# Side-chain replacements in a nanobody designed against ribonuclease HII

Target, ribonuclease HII: MPRSKTTSRTVSDRNYSVQDPPEEQVSAATRKLRMLRTLICDDSYECAARSSGARAIAGVDEVGRGSLFGPVVAAAVILPDRCRIEGLRDSKQLLPEERERYAEIVHQLAIAVAVEEVCAEVIDRVNIYQATRIAMTGAVGRLSPAPDHLLIDAMRLDLACAQTSIIYGDSLSISIAAASVVAKVHRDRLMCEMDRDYPAYGLASHKGYATPEHLSALLQHGPCVQHRRSFRPVVQSSLPWDEF

Starting nanobody (both chains are numbered sequentially): DVQLVESGGGLVQPGGSLRLSCAASGRTYSIYLSGWFRQAPGKAREFVVAIRWGGDTYDAVSLEGRFTISRDNAKNTVYLQINSLRPEDTAVYYCASARSFSRDRVRSEDLYDYWGQGTLVTVSS

Here is the predicted structure of the unmutated complex.
Amino acid sequence: MPRSKTTSRTVSDRNYSVQDPPEEQVSAATRKLRMLRTLICDDSYECAARSSGARAIAGVDEVGRGSLFGPVVAAAVILPDRCRIEGLRDSKQLLPEERERYAEIVHQLAIAVAVEEVCAEVIDRVNIYQATRIAMTGAVGRLSPAPDHLLIDAMRLDLACAQTSIIYGDSLSISIAAASVVAKVHRDRLMCEMDRDYPAYGLASHKGYATPEHLSALLQHGPCVQHRRSFRPVVQSSLPWDEF
Amino acid sequence: DVQLVESGGGLVQPGGSLRLSCAASGRTYSIYLSGWFRQAPGKAREFVVAIRWGGDTYDAVSLEGRFTISRDNAKNTVYLQINSLRPEDTAVYYCASARSFSRDRVRSEDLYDYWGQGTLVTVSS
Repeated sequence: MPRSKTTSRTVSDRNYSVQDPPEEQVSAATRKLRMLRTLICDDSYECAARSSGARAIAGVDEVGRGSLFGPVVAAAVILPDRCRIEGLRDSKQLLPEERERYAEIVHQLAIAVAVEEVCAEVIDRVNIYQATRIAMTGAVGRLSPAPDHLLIDAMRLDLACAQTSIIYGDSLSISIAAASVVAKVHRDRLMCEMDRDYPAYGLASHKGYATPEHLSALLQHGPCVQHRRSFRPVVQSSLPWDEF
Repeated sequence: DVQLVESGGGLVQPGGSLRLSCAASGRTYSIYLSGWFRQAPGKAREFVVAIRWGGDTYDAVSLEGRFTISRDNAKNTVYLQINSLRPEDTAVYYCASARSFSRDRVRSEDLYDYWGQGTLVTVSS
């Protein structure tokens, strides 16, 4: 079987070949993905915090805010000083096998790891934003040693601890990226367990997100106790079926 | 929630060996640290060994390496292998697990969230 060589020039030197489309011809989503891939995930934020006197720096991130099903999950991770984990980045940019491997590495290297879940019932009572803050605060509160500086993906918590909120933090901070993969692997395993308990919805594949498969299952079977009843697709599945 | 059930305790001769088991059920995906503690008659409960989710193990220096922890993830079971048993090893052995990991607290009971009911090991004199 012949192999495609990435170093060989094709007929692209002719006017009729284009290897990469111009930026203005691709979708906004594709341009954002290209930008995110240029970000460097390293310990620069950790070093800055340490230079300012921090001694226990925690990365904090969540997963599952957009899911229709089950809890939102937050993780908090303290890594060793000058920790390097080659290739670690935002869990959504990693293949499932890569996420598992990086989660194992984080658990081998971390000084402390904590995970907190906030269930659908609480999400419905307080909303997803506040539920996420509760999960993050809970995860931080379970850490020992107690952190004196938090690196958080695009959020601030109501805690006295010094905090740096970082837009795209899971692509920029190794500590936030570590929290990202820990939270993602944890929630994915939870969804697989829930798939066994609630087999009608296909949770093992879509993790509770609003895929066509999940929405079809909601229409056919209605929501269950683990669905976030305050979320629009779940509310709509509970209404009487309109005749055409 | 996690339930832990120990087994394998009993009467053994000095110099013998024993393997204790701790089967976990429930939300086992949330366990990041597993350990064994023991309580001898008239004494405080003490740390024996632990294993973190990533595989690293921690032991009590005073037990001279006679106690080995291992894990079978497929069975959600943690084992304690006790070798060269001595009469002073007579104790109730407790399995424990934690929803978090902390390197500086791995030997502290306060880190562990779930506890088994214990299994008695008696070493005859």

All structures and binding outcomes described here are computational predictions, not measurements.

Mutant 1. S102L replaces binder Ser102 in CDR3, which lies against target loop residue Ser144 and hydrogen-bonds to its backbone. Against the starting design, the first reference, S102L likely loses on binding by a wide margin. Leucine touches target Ala112, Leu143 and Ser144, but the hydrogen bond disappears and the binder shifts on the target. The site appears to suit a small hydroxyl side chain better than a larger nonpolar one.

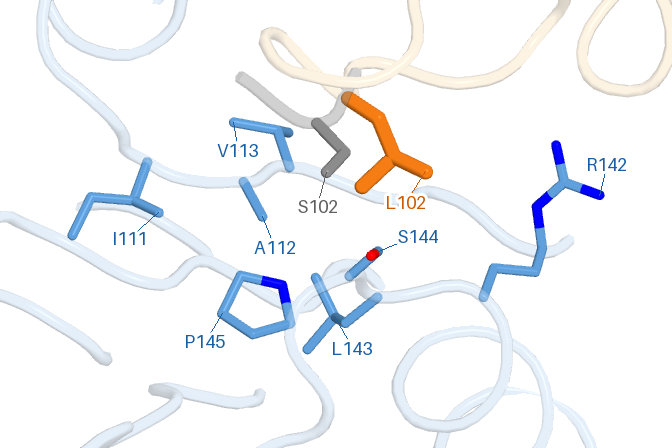
S102L near target Ala112, Leu143 and Ser144, with the old side chain in gray, the new one in orange and target residues in blue. Here and below, any dashes link polar atoms that lie close in one sampled model; the discussion ignores those that don't recur across predictions.

Mutant 2. D104S replaces CDR3 Asp104, which only grazes target Ser144 and Pro145. The variant is predicted to keep roughly the affinity of the reference. Serine makes the same marginal contacts, suggesting that the negative charge contributes little in this design. The reference is unchanged.

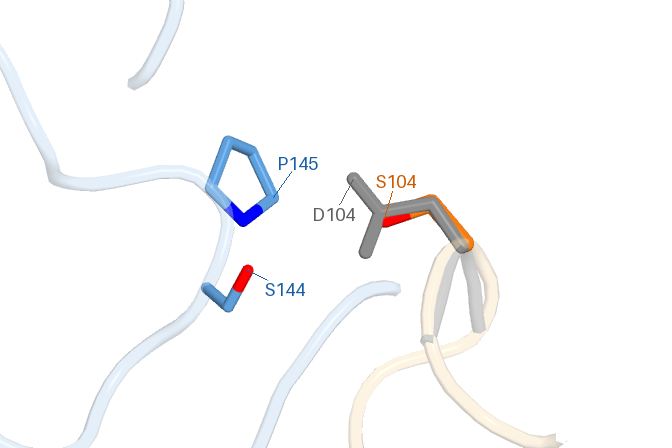
D104S beside target Ser144 and Pro145.

Mutant 3. R105I replaces CDR3 Arg105, which rests against target Ser144. The replacement is a predicted upgrade to binding. Isoleucine keeps that contact, while binder Trp53 loses touch with target Glu104. Arginine has no salt bridge to give up here, and a compact nonpolar side chain may cover the target loop at a lower cost in flexibility and desolvation. This mutant becomes the reference.

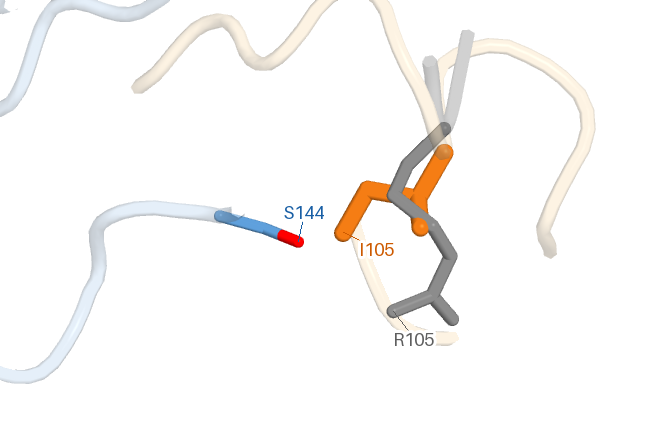
R105I beside target Ser144.

Mutant 4. R99W replaces CDR3 Arg99, which lies against target Arg142 despite their like charges. In the model, this variant seems to bind less strongly than the reference. Tryptophan still touches Arg142 and removes the charge pairing, and binder Trp53 gains contacts with target Ala103 and Glu104. The contacts alone do not explain the loss, but the acidic target residue Glu116 is nearby and may favor a positive side chain.

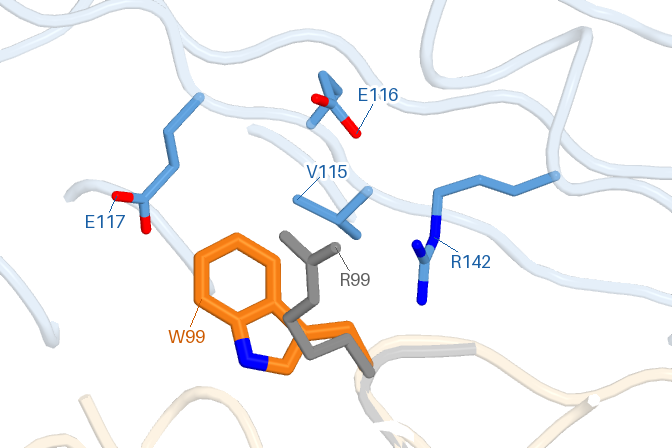
R99W among target Val115, Glu116, Glu117 and Arg142.

Mutant 5. I105N replaces the newly introduced binder Ile105, which contacts target Ser144. The replacement probably leaves the binder holding the target less tightly, according to the prediction. Asparagine forms a hydrogen bond to Ser144, but bonds are lost from binder Ser100 to target Arg142, from binder Arg103 to the target Ala110 backbone, and from binder Asp104 to Ser144. Nonpolar contact at position 105 may seat CDR3 better than a polar side chain does. Ile105 stays.

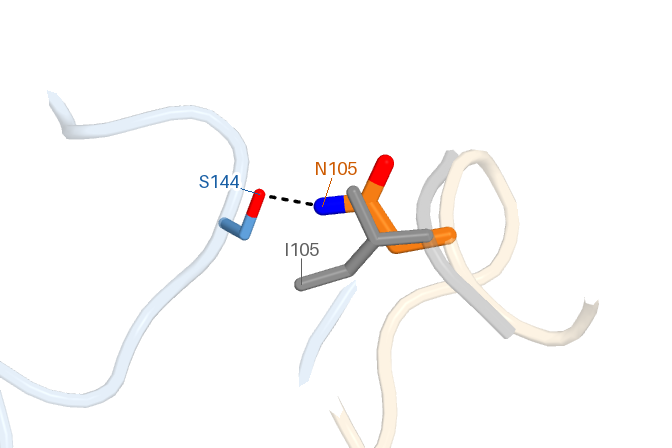
I105N beside target Ser144.

Mutant 6. R99I replaces binder Arg99, the like-charged neighbor of target Arg142. The variant shows much poorer predicted binding. Isoleucine keeps contact with Arg142, and binder Trp53 regains target Glu104, but binder Ser100 loses its hydrogen bond to Arg142 and binder Tyr32 no longer packs against target His186. As with tryptophan, removing the apparent repulsion brings no benefit, which suggests that the charge or reach of arginine is useful here.

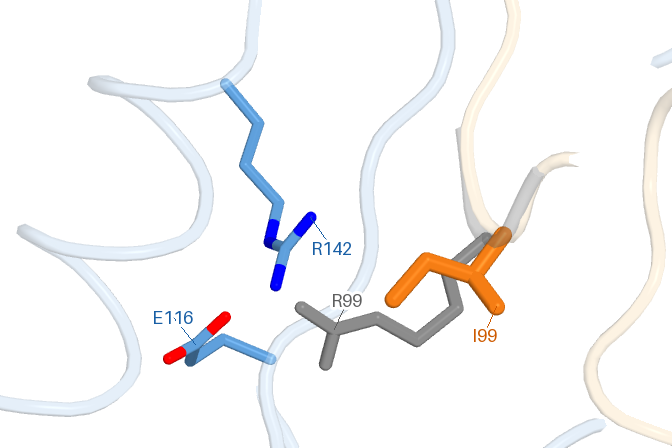
R99I near target Glu116 and Arg142.

Mutant 7. S100R replaces CDR3 Ser100, which touches target Ala114 and hydrogen-bonds to target Arg142. Against the reference, S100R likely ties on predicted binding. Arginine contacts both residues and bonds to the Arg142 backbone, while the salt bridge between binder Asp113 and Arg142 is lost. The gain and the loss plausibly cancel, and Ser100 is retained.

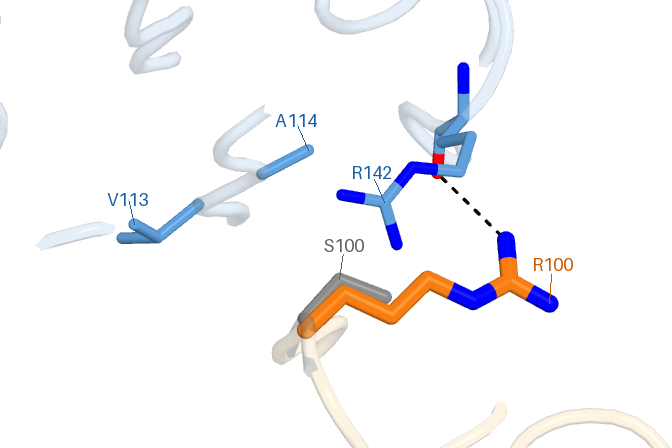
S100R near target Val113, Ala114 and Arg142.

Mutant 8. Y29F replaces CDR1 Tyr29, which lies across a helical patch formed by target His186, Arg189, Leu190 and Glu193. The variant is expected to keep about the same affinity as the reference. Phenylalanine covers the same patch, although binder Tyr32 loses its packing against His186. The ring therefore appears to do the work, with little help from the hydroxyl. The replacement is not carried forward.

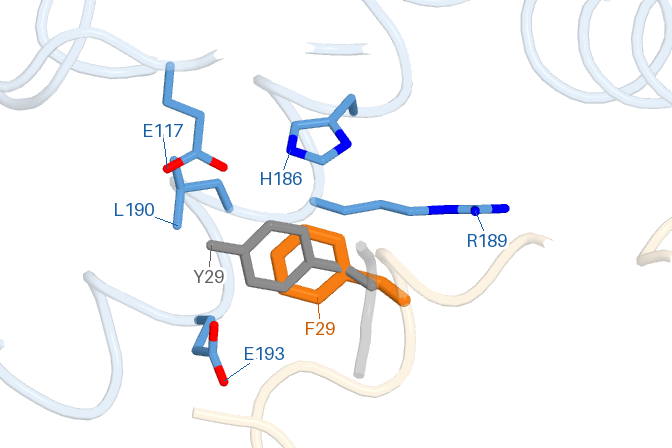
Y29F against target His186, Arg189, Leu190 and Glu193.

Mutant 9. R99K replaces binder Arg99 at its contact with target Arg142. The prediction makes this an essentially neutral replacement for binding. Lysine reproduces both the contact and the close approach of like charges, while a backbone hydrogen bond from binder Gly54 to target Gln108 is lost. Since lysine is tolerated and tryptophan and isoleucine are not, the position seems to need a long, positive side chain, perhaps because of target Glu116. Arg99 stays.

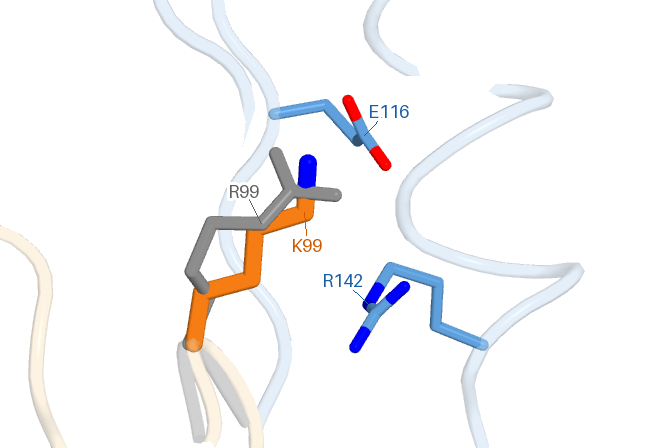
R99K near target Glu116 and Arg142.

Mutant 10. W53R replaces CDR2 Trp53, which in the reference rests against target helix residue His107. This variant seems, in the model, to bind more strongly than the reference. Arginine keeps the His107 contact but sits close to the like-charged target Arg189. Binder Tyr32 gains contact with target Val113 and loses it with His186, and the hydrogen bonds from binder Gly54 to target Gln108 and from binder Arg103 to target Ala110 disappear. These changes do not readily explain the gain, although nearby target Glu104 may favor the positive charge. This mutant, carrying R105I and W53R, becomes the reference.

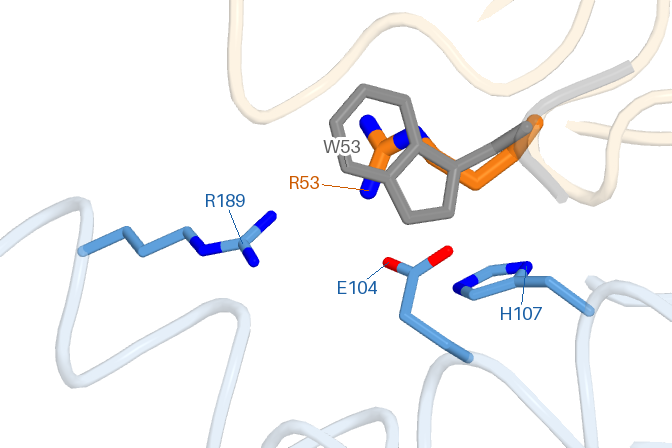
W53R among target Glu104, His107 and Arg189.

Mutant 11. F101M replaces CDR3 Phe101, which packs against target Ile111 and makes a backbone-to-backbone hydrogen bond with Val113 in the same target strand. The replacement probably leaves the modelled complex far less tightly bound. Methionine keeps the backbone bond but trades Ile111 for contacts with target His107 and Val113. Binder Arg52 and Arg103 gain bonds to the backbones of target Gln108 and Leu109, respectively, whereas binder Ser100 loses its bond to target Arg142 and binder Asp104 comes away from target Ser144. A flexible side chain appears unable to stand in for the ring against Ile111.

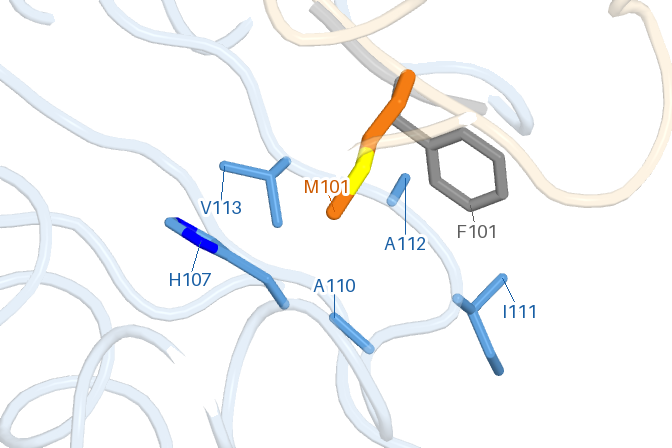
F101M near target His107, Ile111 and Val113.

Mutant 12. F101L puts leucine in place of binder Phe101, the partner of target Ile111 and Val113. The variant shows much poorer computed binding. The backbone bond to Val113 survives, but the Ile111 contact is gone, and binder Ser100 and Asp104 lose the same interactions as with methionine. Hydrophobicity alone seems insufficient at this position.

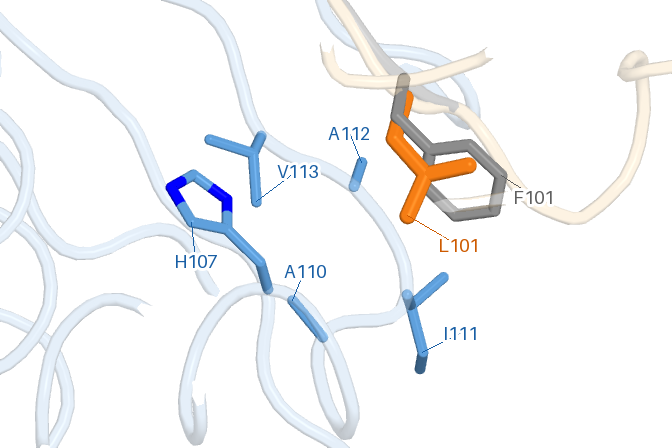
F101L near target Ile111, Ala112 and Val113.

Mutant 13. F101V puts valine, a residue common in strands, in place of binder Phe101 alongside target Ile111 and Val113. Against the reference, F101V likely loses heavily on predicted binding. The backbone bond again persists without the Ile111 contact, and binder Arg103 gains a bond to the target Leu109 backbone. Binder Ser100 and Asp104 keep their interactions this time, so the loss shared by all three replacements is the packing against Ile111, the probable cause. Phe101 stays.

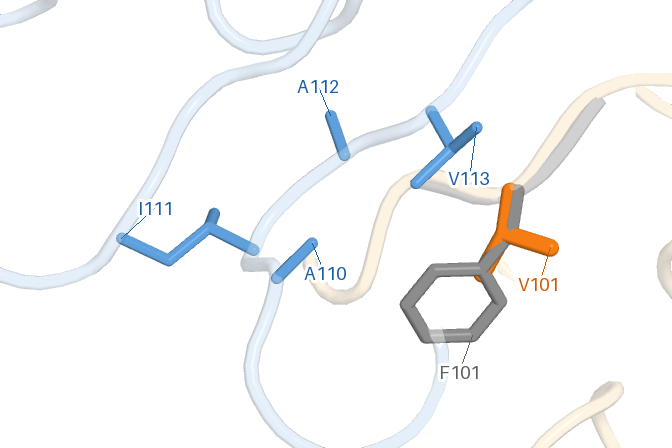
F101V near target Ala110, Ile111, Ala112 and Val113.

Mutant 14. R103W replaces CDR3 Arg103, whose backbone hydrogen-bonds to that of target Ile111. The variant is predicted to lose a great deal of affinity. Tryptophan preserves the bond and adds contact with Ile111, so the contacts do not account for the result. The bulky ring may fit poorly at the strand edge, or the positive charge may matter. The reference is unchanged.

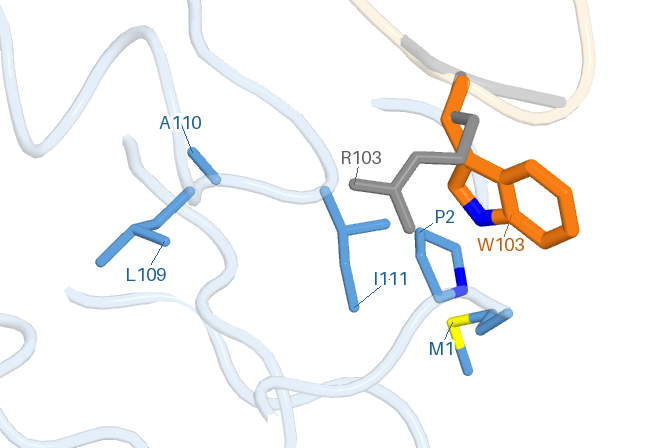
R103W near target Leu109, Ala110 and Ile111.

Mutant 15. S30R replaces CDR1 Ser30, which makes only glancing contact with target His186. The replacement is an upgrade to computed binding. Arginine forms a salt bridge with target Glu117, while binder Arg27 gives up its own bridge to that residue. Binder Tyr32 packs against His186 again, and binder Ser100 loses its bond to target Arg142. Position 30 may offer a better approach to Glu117 than position 27 does. This mutant becomes the reference.

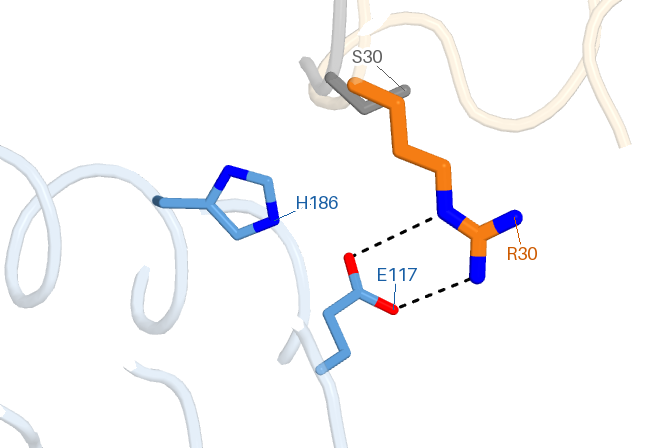
S30R near target Glu117 and His186.

The best design overall combines S30R, W53R and R105I, and is predicted to bind far better than the starting nanobody, with a confidently modelled interface.

Final nanobody: DVQLVESGGGLVQPGGSLRLSCAASGRTYRIYLSGWFRQAPGKAREFVVAIRRGGDTYDAVSLEGRFTISRDNAKNTVYLQINSLRPEDTAVYYCASARSFSRDIVRSEDLYDYWGQGTLVTVSS

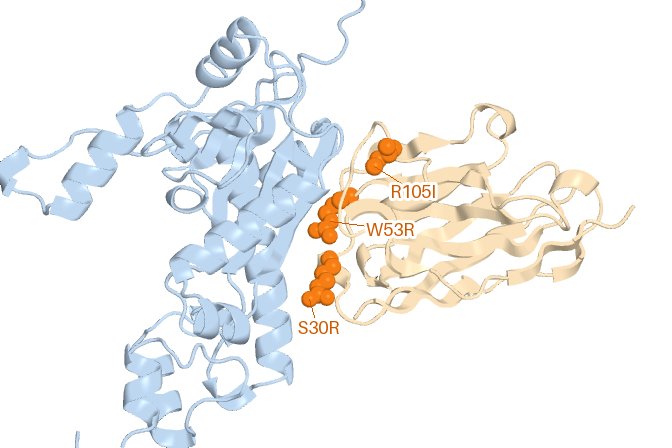
The final complex, with the target in pale blue, the binder in pale orange and the side chains that differ from the start as orange spheres.

The predictions favor a binder whose CDR3 runs along the target strand, with backbone bonds from binder positions 101 and 103 to target Val113 and Ile111. They favor phenylalanine at 101 against Ile111, serine at 102 bonded to the target Ser144 backbone, arginine at 103, and nonpolar isoleucine at 105 against Ser144. Position 99 prefers arginine or lysine, and in the final model binder Arg99 forms a salt bridge with target Glu116, while binder Asp113 pairs with target Arg142. Binder positions 100 and 104 tolerate the alternatives tried.

Outside CDR3, the models favor arginine at binder position 30 for target Glu117 and at 53 against target His107. Either tyrosine or phenylalanine at 29 covers the target helix from His186 to Glu193. Binder Tyr32 contacts target His107, Val115 and His186, and binder Arg52 bonds to the backbone of target His107 and Ala110, although neither is tested by replacement.

The predictions disfavor aliphatic residues at binder position 101, leucine at 102, tryptophan at 103, asparagine at 105 and hydrophobic residues at 99. On this surface, neither adding a contact nor separating like charges is enough by itself to improve predicted binding.